Q: Which surface of this thioredoxin from Bacilli does the nanobody cover?

The target sequence: MVKEITDATFEQETSEGLVLTDFWATWCGPCRMVAPVLEEIQEERGEALKIVKMDVDENPETPGSFGVMSIPTLLIKKDGEVVETIIGYRPKEELDEVINKYV

The starting nanobody: EVQLVESGGGLVQPGGSLTLSCAASGSISGIKAMAWYRQAPGKKRELVAEISISGWIVYMDSVKGRFTISRDNAKNSVYLQMNSLRAEDTAVYYCAAIEPLSPDSNLKHWGQGTLVTVSS

Here is the predicted structure of the unmutated complex.
């Protein structure tokens, strides 16, 4: 299950391992399309990948600090370092290809 | 009650440009974003772009780099600048205002639509 995080908890939640952050908002249609894909990936990958999500309307500081201006945006960090930024909806197969680079 | 009035549609040649406008009025306090949708003949209505009140933007891949969505919060208006138009952009363009009802449910308020025809 994809965990919801906040501006206050982002650094602690994403500082270790392989972490994918989903920047989203309730009004965003493509964000709603990507959400079930991310739940499926989280279930399949188990502890190899941690997927978290952050509502940009409630938590604008974190996406702003990474220069995120559009959503959905998926930010992948490995051991605290940003390794990928994926902008827009992508099907599961494309996301899996990107994730596989870092597992 | 939310009212949306679109304008700016018309006939344009391939490669041309148009600007669509949409003004919102009424009970708009619950609106978090505005959007442009389009519906070509025989096709389902599809999202083109969305913009939140605070400026977060969504573009669909088919229009990215060619279309720009913008807003004027003082006028409760949203605009779609359409450049490098192609025949496949021909559609009725609808303004929508998006009111979140719950974490997984949105209410969309629709305008009447404005026709864009791209033809030589």
């Amino acid at each position: 299950m994809v965990k919801e995080i906040t501006d206050a908890t982002f650094e602690q939640e994403t500082s270790e391992g392989l972490v994918l952050t989903d920047f989203w908002a309730t009004w965003c249609g493509p964000c709603r399309m990507v959400a079930p894909v991310l739940e499926e990936i989280q279930e399949e990958r188990g502890e190899a990948l941690k997927i978290v999500k952050m509502d940009v309307d409630e938590n604008p500081e974190t996406p702003g600090s990474f220069g995120v201006m559009s959503i959905p945006t998926l930010l992948i960090k490995k051991d605290g370092e940003v390794v990928e930024t994926i902008i827009g909806y992508r099907p599961k197969e494309e996301l899996d290809e990107v994730i596989n680079k870092y597992v | 009650e939310v009212q949306l009035v679109e304008s700016g549609g018309g006939l344009v040649q391939p490669g041309g440009s148009l600007t669509l406008s949409c003004a919102a009025s009424g009970s708009i306090s619950g609106i978090k974003a505005m959007a442009w949708y389009r519906q070509a003949p025989g096709k389902k209505r599809e999202l083109v772009a969305e913009i939140s009140i605070s400026g977060w933007i969504v573009y669909m891949d088919s229009v990215k780099g060619r279309f720009t969505i913008s807003r004027d919060n003082a006028k409760n208006s949203v605009y779609l600048q359409m450049n490098s138009l192609r025949a496949e952009d021909t559609a009725v363009y609808y303004c929508a205002a998006i009111e979140p009802l719950s974490p997984d449910s949105n209410l969309k308020h629709w305008g009447q639509g404005t026709l864009v025809t791209v033809s030589s």

A: It covers the loop around target W27, the helix start at G29 and P30, and a neighbouring patch that includes V56, P63 and the loop from V68 to I71. Numbering is sequential along each chain, with no antibody scheme. All structures and binding effects here are computed estimates that only experiments could confirm.

Q: With that nanobody as the parent sequence, what does A33->G in CDR1 do?

A: It is expected to hurt badly. Binder A33 rests against target W27, and the glycine mutant has no reliable predicted placement. Losing the methyl group probably leaves a gap beside the ring and loosens the backbone.

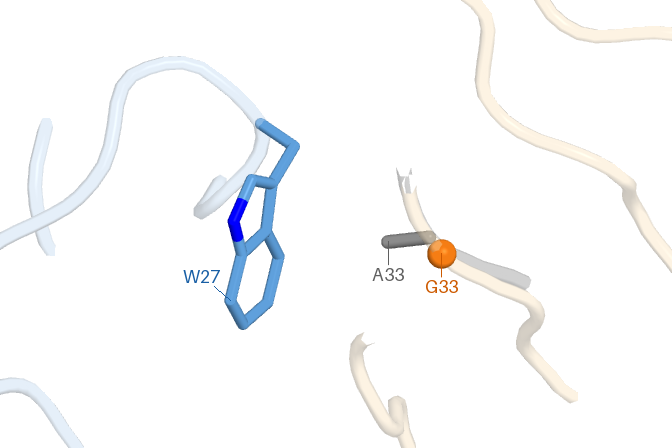
A33->G beside target W27, with the old side chain in gray, the new in orange and the target in blue. In every panel, a dashed line is a polar contact in that particular model; the text counts only contacts that most of the models share.

Q: And K32->V, next door?

A: This substitution is expected to hurt. Lysine and valine both touch target W27, so the contacts alone don't explain the loss.

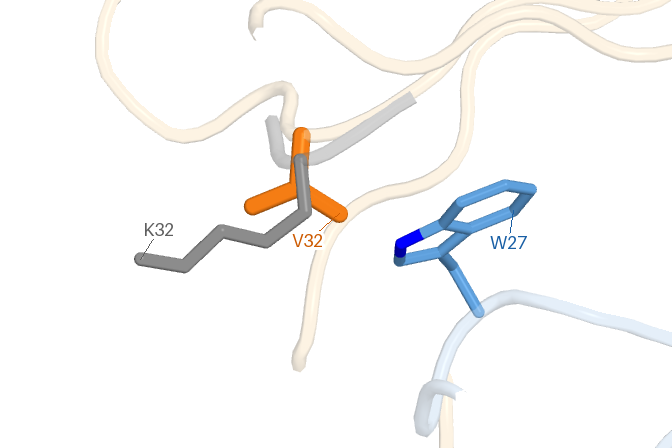
K32->V with target W27.

Q: What about I57->S in CDR2?

A: Little change is expected, and the parent sequence stays. Binder I57 hydrogen-bonds to target I71, backbone to backbone. Serine keeps that link and adds one to M69, while binder W56 reaches target P60 and binder N106 bonds to target R32. These additions bring no clear gain, but backbone pairing may explain why such a different side chain is tolerated.

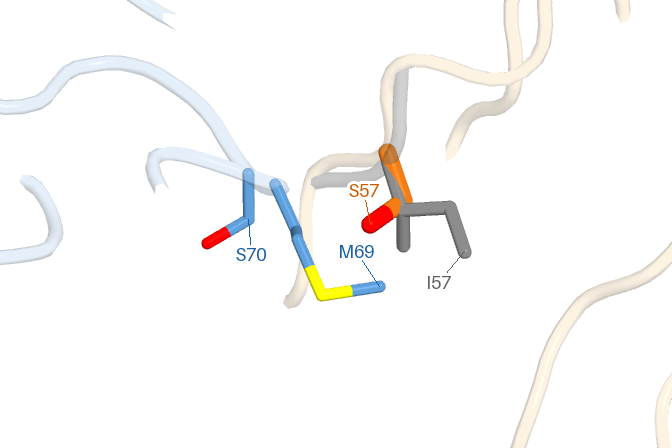
I57->S with target M69 and S70.

Q: How does N106->S in CDR3 fare?

A: Serine is expected to hurt. The asparagine hydrogen-bonds to the backbone of target T26, whereas the mutant cannot be placed with confidence. Serine may be too short to make that bond.

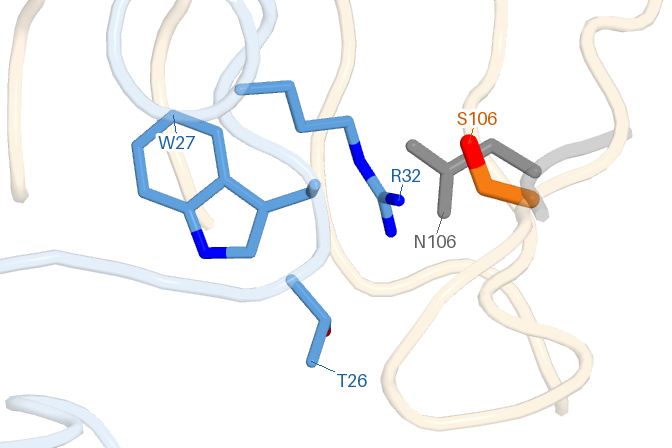
N106->S with target T26, W27 and R32.

Q: What happens with S54->R in CDR2?

A: It is expected to make little difference, so it is not kept. Serine only grazes target D57 and arginine only grazes P60, exchanging one marginal contact for another.

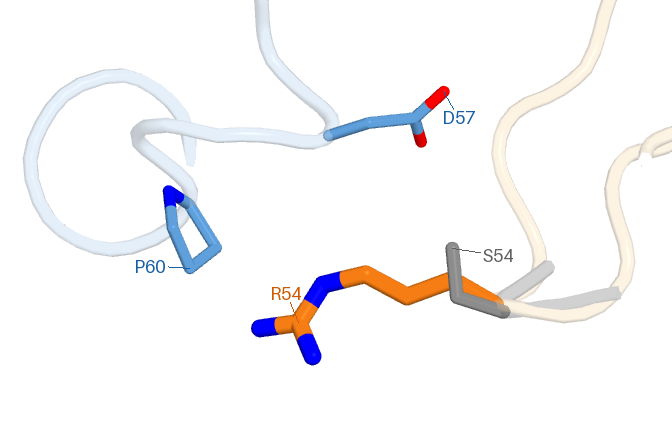
S54->R with target D57 and P60.

Q: And N106->P?

A: That is expected to hurt, and the mutant's position on the target is uncertain. Proline has no donor to replace asparagine's hydrogen bond to target T26, and it may also distort the loop.

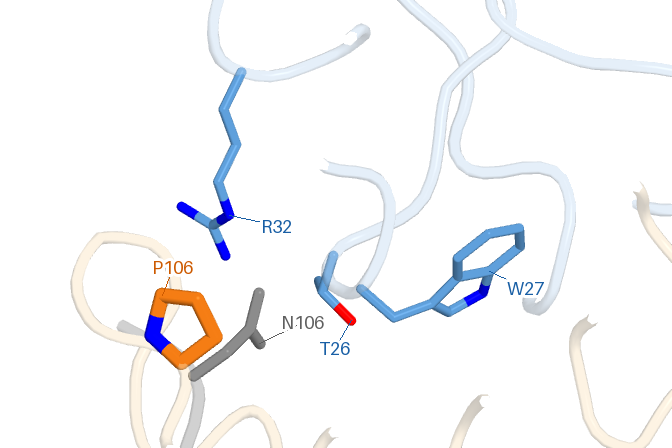
N106->P with target T26, W27 and R32.

Q: What does W56->M do in CDR2?

A: The expected effect is about neutral, and tryptophan stays. It lies against target W27, V56, P63, V68 and M69. Methionine gives up P63 but adds S70 and I71, suggesting that a flexible hydrophobic chain can cover this largely nonpolar patch too.

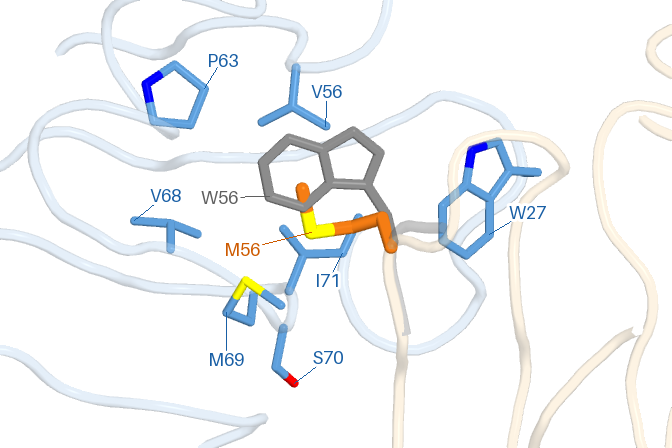
W56->M with target W27, V56, P63 and V68 through I71.

Q: How about S52->E in the same loop?

A: It is expected to hurt severely. The small serine sits against target W27, and with glutamate no dependable complex emerges. A longer, charged chain probably crowds the ring, and nearby target D57 may repel it.

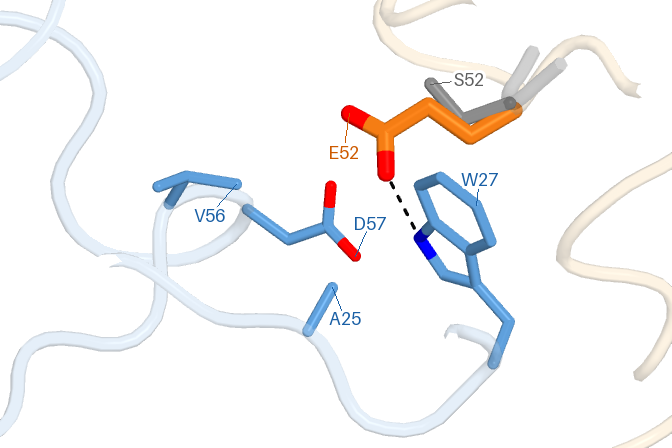
S52->E with target A25, W27, V56 and D57.

Q: And I98->F in CDR3?

A: This is also expected to hurt a great deal. Isoleucine packs against target W27, but the mutant has no convincing docked arrangement. The larger ring may be hard to accommodate in this sequence.

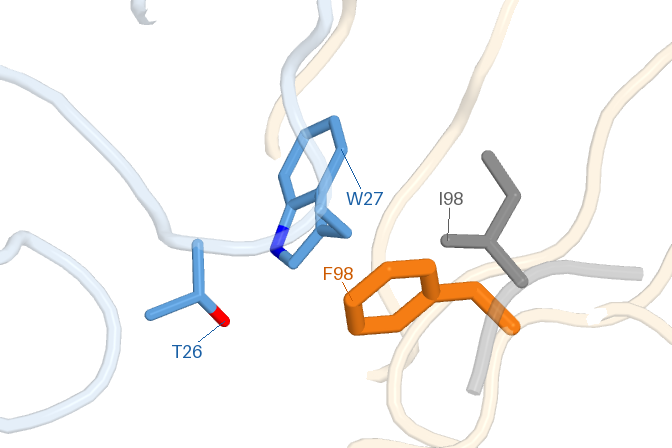
I98->F with target T26 and W27.

Q: What if I57->L and I98->F come together?

A: The pair is expected to leave things about level with the parent sequence, and is not carried forward. Binder L57 keeps the backbone bond to target I71, adds one to M69 and touches S70. Binder F98 meets target T26 as well as W27, while binder N106 loses its bond to T26. Since F98 alone fares so poorly, leucine appears to compensate, perhaps by shifting how the binder sits.

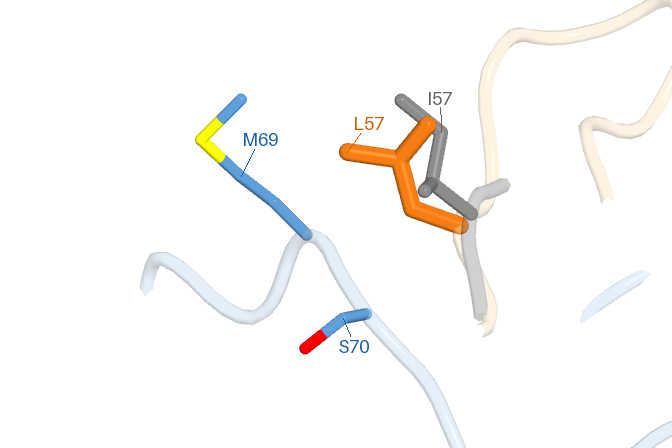
I57->L with target M69 and S70.

Q: What comes of S54->K?

A: Lysine is expected to help, and this mutant becomes the parent sequence. Where serine hardly reaches target D57, lysine lies against it and hydrogen-bonds to its backbone. Binder W56 also gains target P60. Arginine makes little difference here, so lysine's fit probably matters more than positive charge alone.

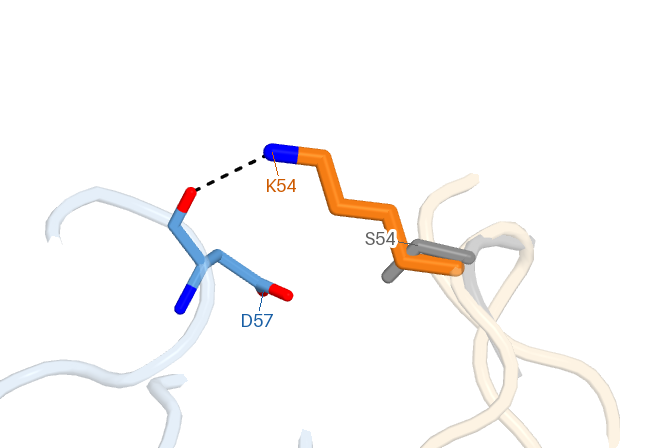
S54->K with target D57.

Q: And P100->V with K108->L, both in CDR3?

A: Together they are expected to help, and both join the parent sequence. Proline just brushes target T26, whereas valine nestles against T26 and W27. Neither lysine nor leucine at binder position 108 makes lasting contact with the target. Added nonpolar packing is a plausible cause, but no mutant separates the two substitutions.

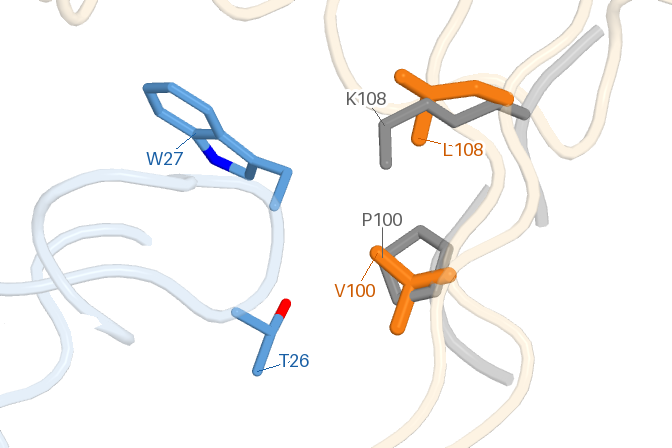
P100->V and K108->L with target T26 and W27.

Q: What about S52->R?

A: Arginine is expected to hurt badly. Serine's contact with target W27 gives way to a complex that cannot be modelled confidently. With glutamate and arginine both doing so poorly, bulk seems a likelier problem than the sign of the charge.

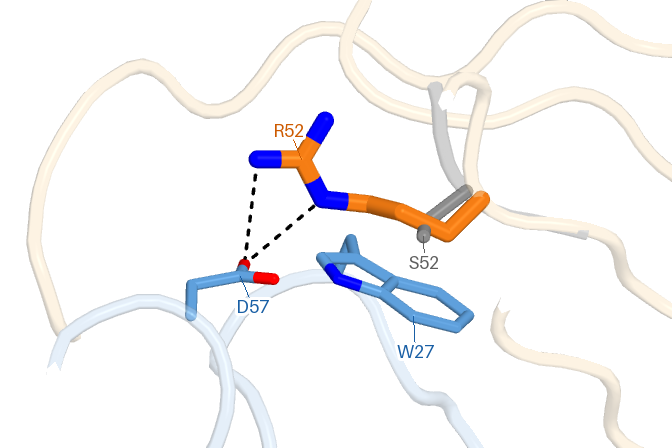
S52->R with target W27 and D57.

Q: How does N106->F turn out?

A: It is expected to hurt greatly. In the current parent sequence, asparagine hydrogen-bonds to target R32 and the T26 backbone. Phenylalanine trades these for packing against W27, G29 and R32. Elsewhere, binder W56 loses target P60, binder I57 its backbone bond to M69, and binder V58 its contact with C28. Taken with serine and proline, this suggests the site needs asparagine's particular reach and polar amide.

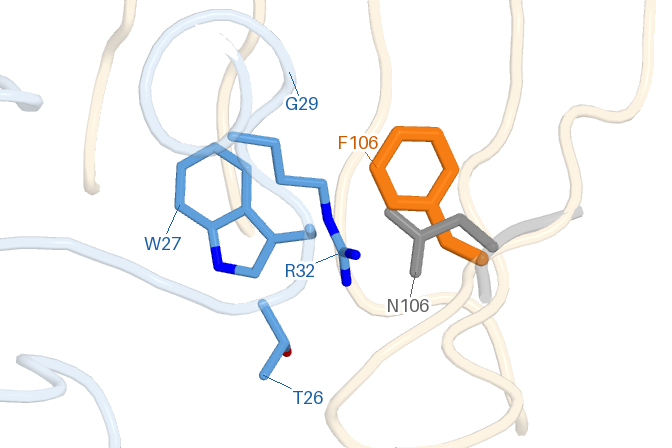
N106->F with target T26, W27, G29 and R32.

Q: And I57->L by itself?

A: It is expected to help, and leucine enters the parent sequence. Isoleucine by now makes the same backbone bonds to target M69 and I71 as leucine does, so the contacts leave the gain unexplained.

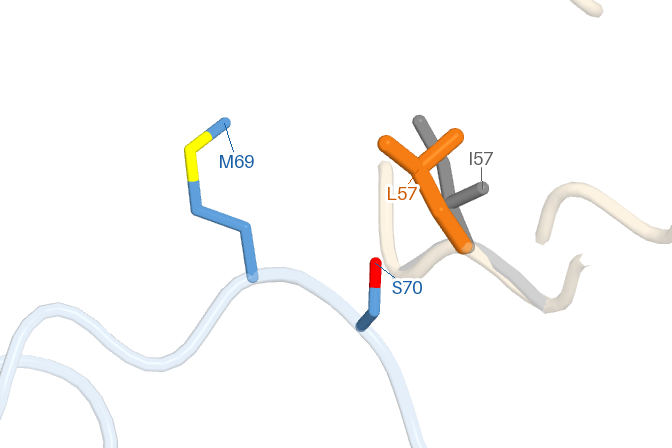
I57->L with target M69 and S70.

Q: What does S102->R in CDR3 do?

A: No real change is expected, and serine stays. Both side chains merely skim target R32, so this position probably lies too far out to contribute much.

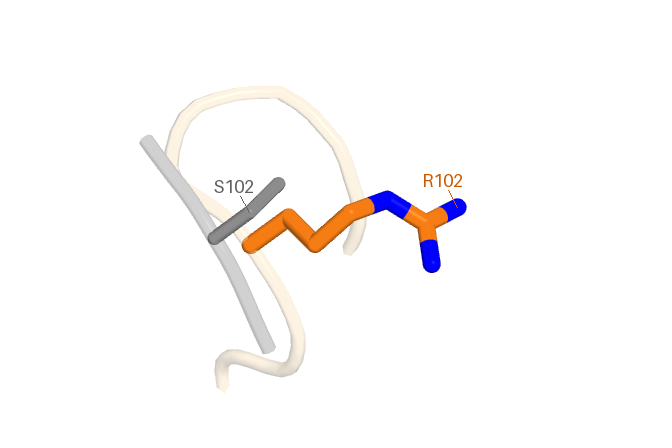
S102->R, with no target residue close enough to be drawn.

Q: Which design comes out best overall?

A: The one carrying S54->K, I57->L, P100->V and K108->L. Together these are expected to help greatly relative to the start, and the interface is predicted with confidence.

Its sequence: EVQLVESGGGLVQPGGSLTLSCAASGSISGIKAMAWYRQAPGKKRELVAEISIKGWLVYMDSVKGRFTISRDNAKNSVYLQMNSLRAEDTAVYYCAAIEVLSPDSNLLHWGQGTLVTVSS

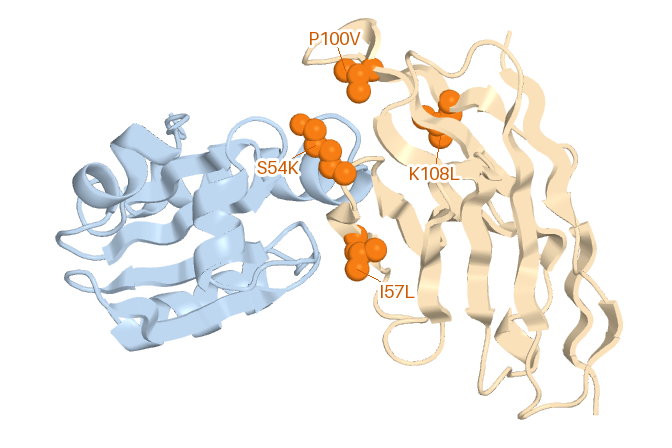
The final complex, with the target in pale blue, the binder in pale orange and the side chains that differ from the start as orange spheres.

Q: So what does this target want from a binder?

A: The predictions favor a close fit around target W27, supplied by binder K32, A33, E50, S52, W56, V58, I98 and V100. Positions 33 and 52 suit small residues, alanine and serine, while 98 and 100 suit aliphatic ones, though valine at 100 is seen only alongside L108. Position 56 takes a sizeable hydrophobic side chain, tryptophan or methionine, to cover the adjoining patch.

Around that core, they favor hydrogen bonds to the target's backbone: binder E50 to G29, K54 to D57, L57 to M69 and I71, and N106 to T26. They disfavor glycine at 33, valine at 32, long charged residues at 52, phenylalanine at 98 without leucine at 57, and serine, proline or phenylalanine in place of N106.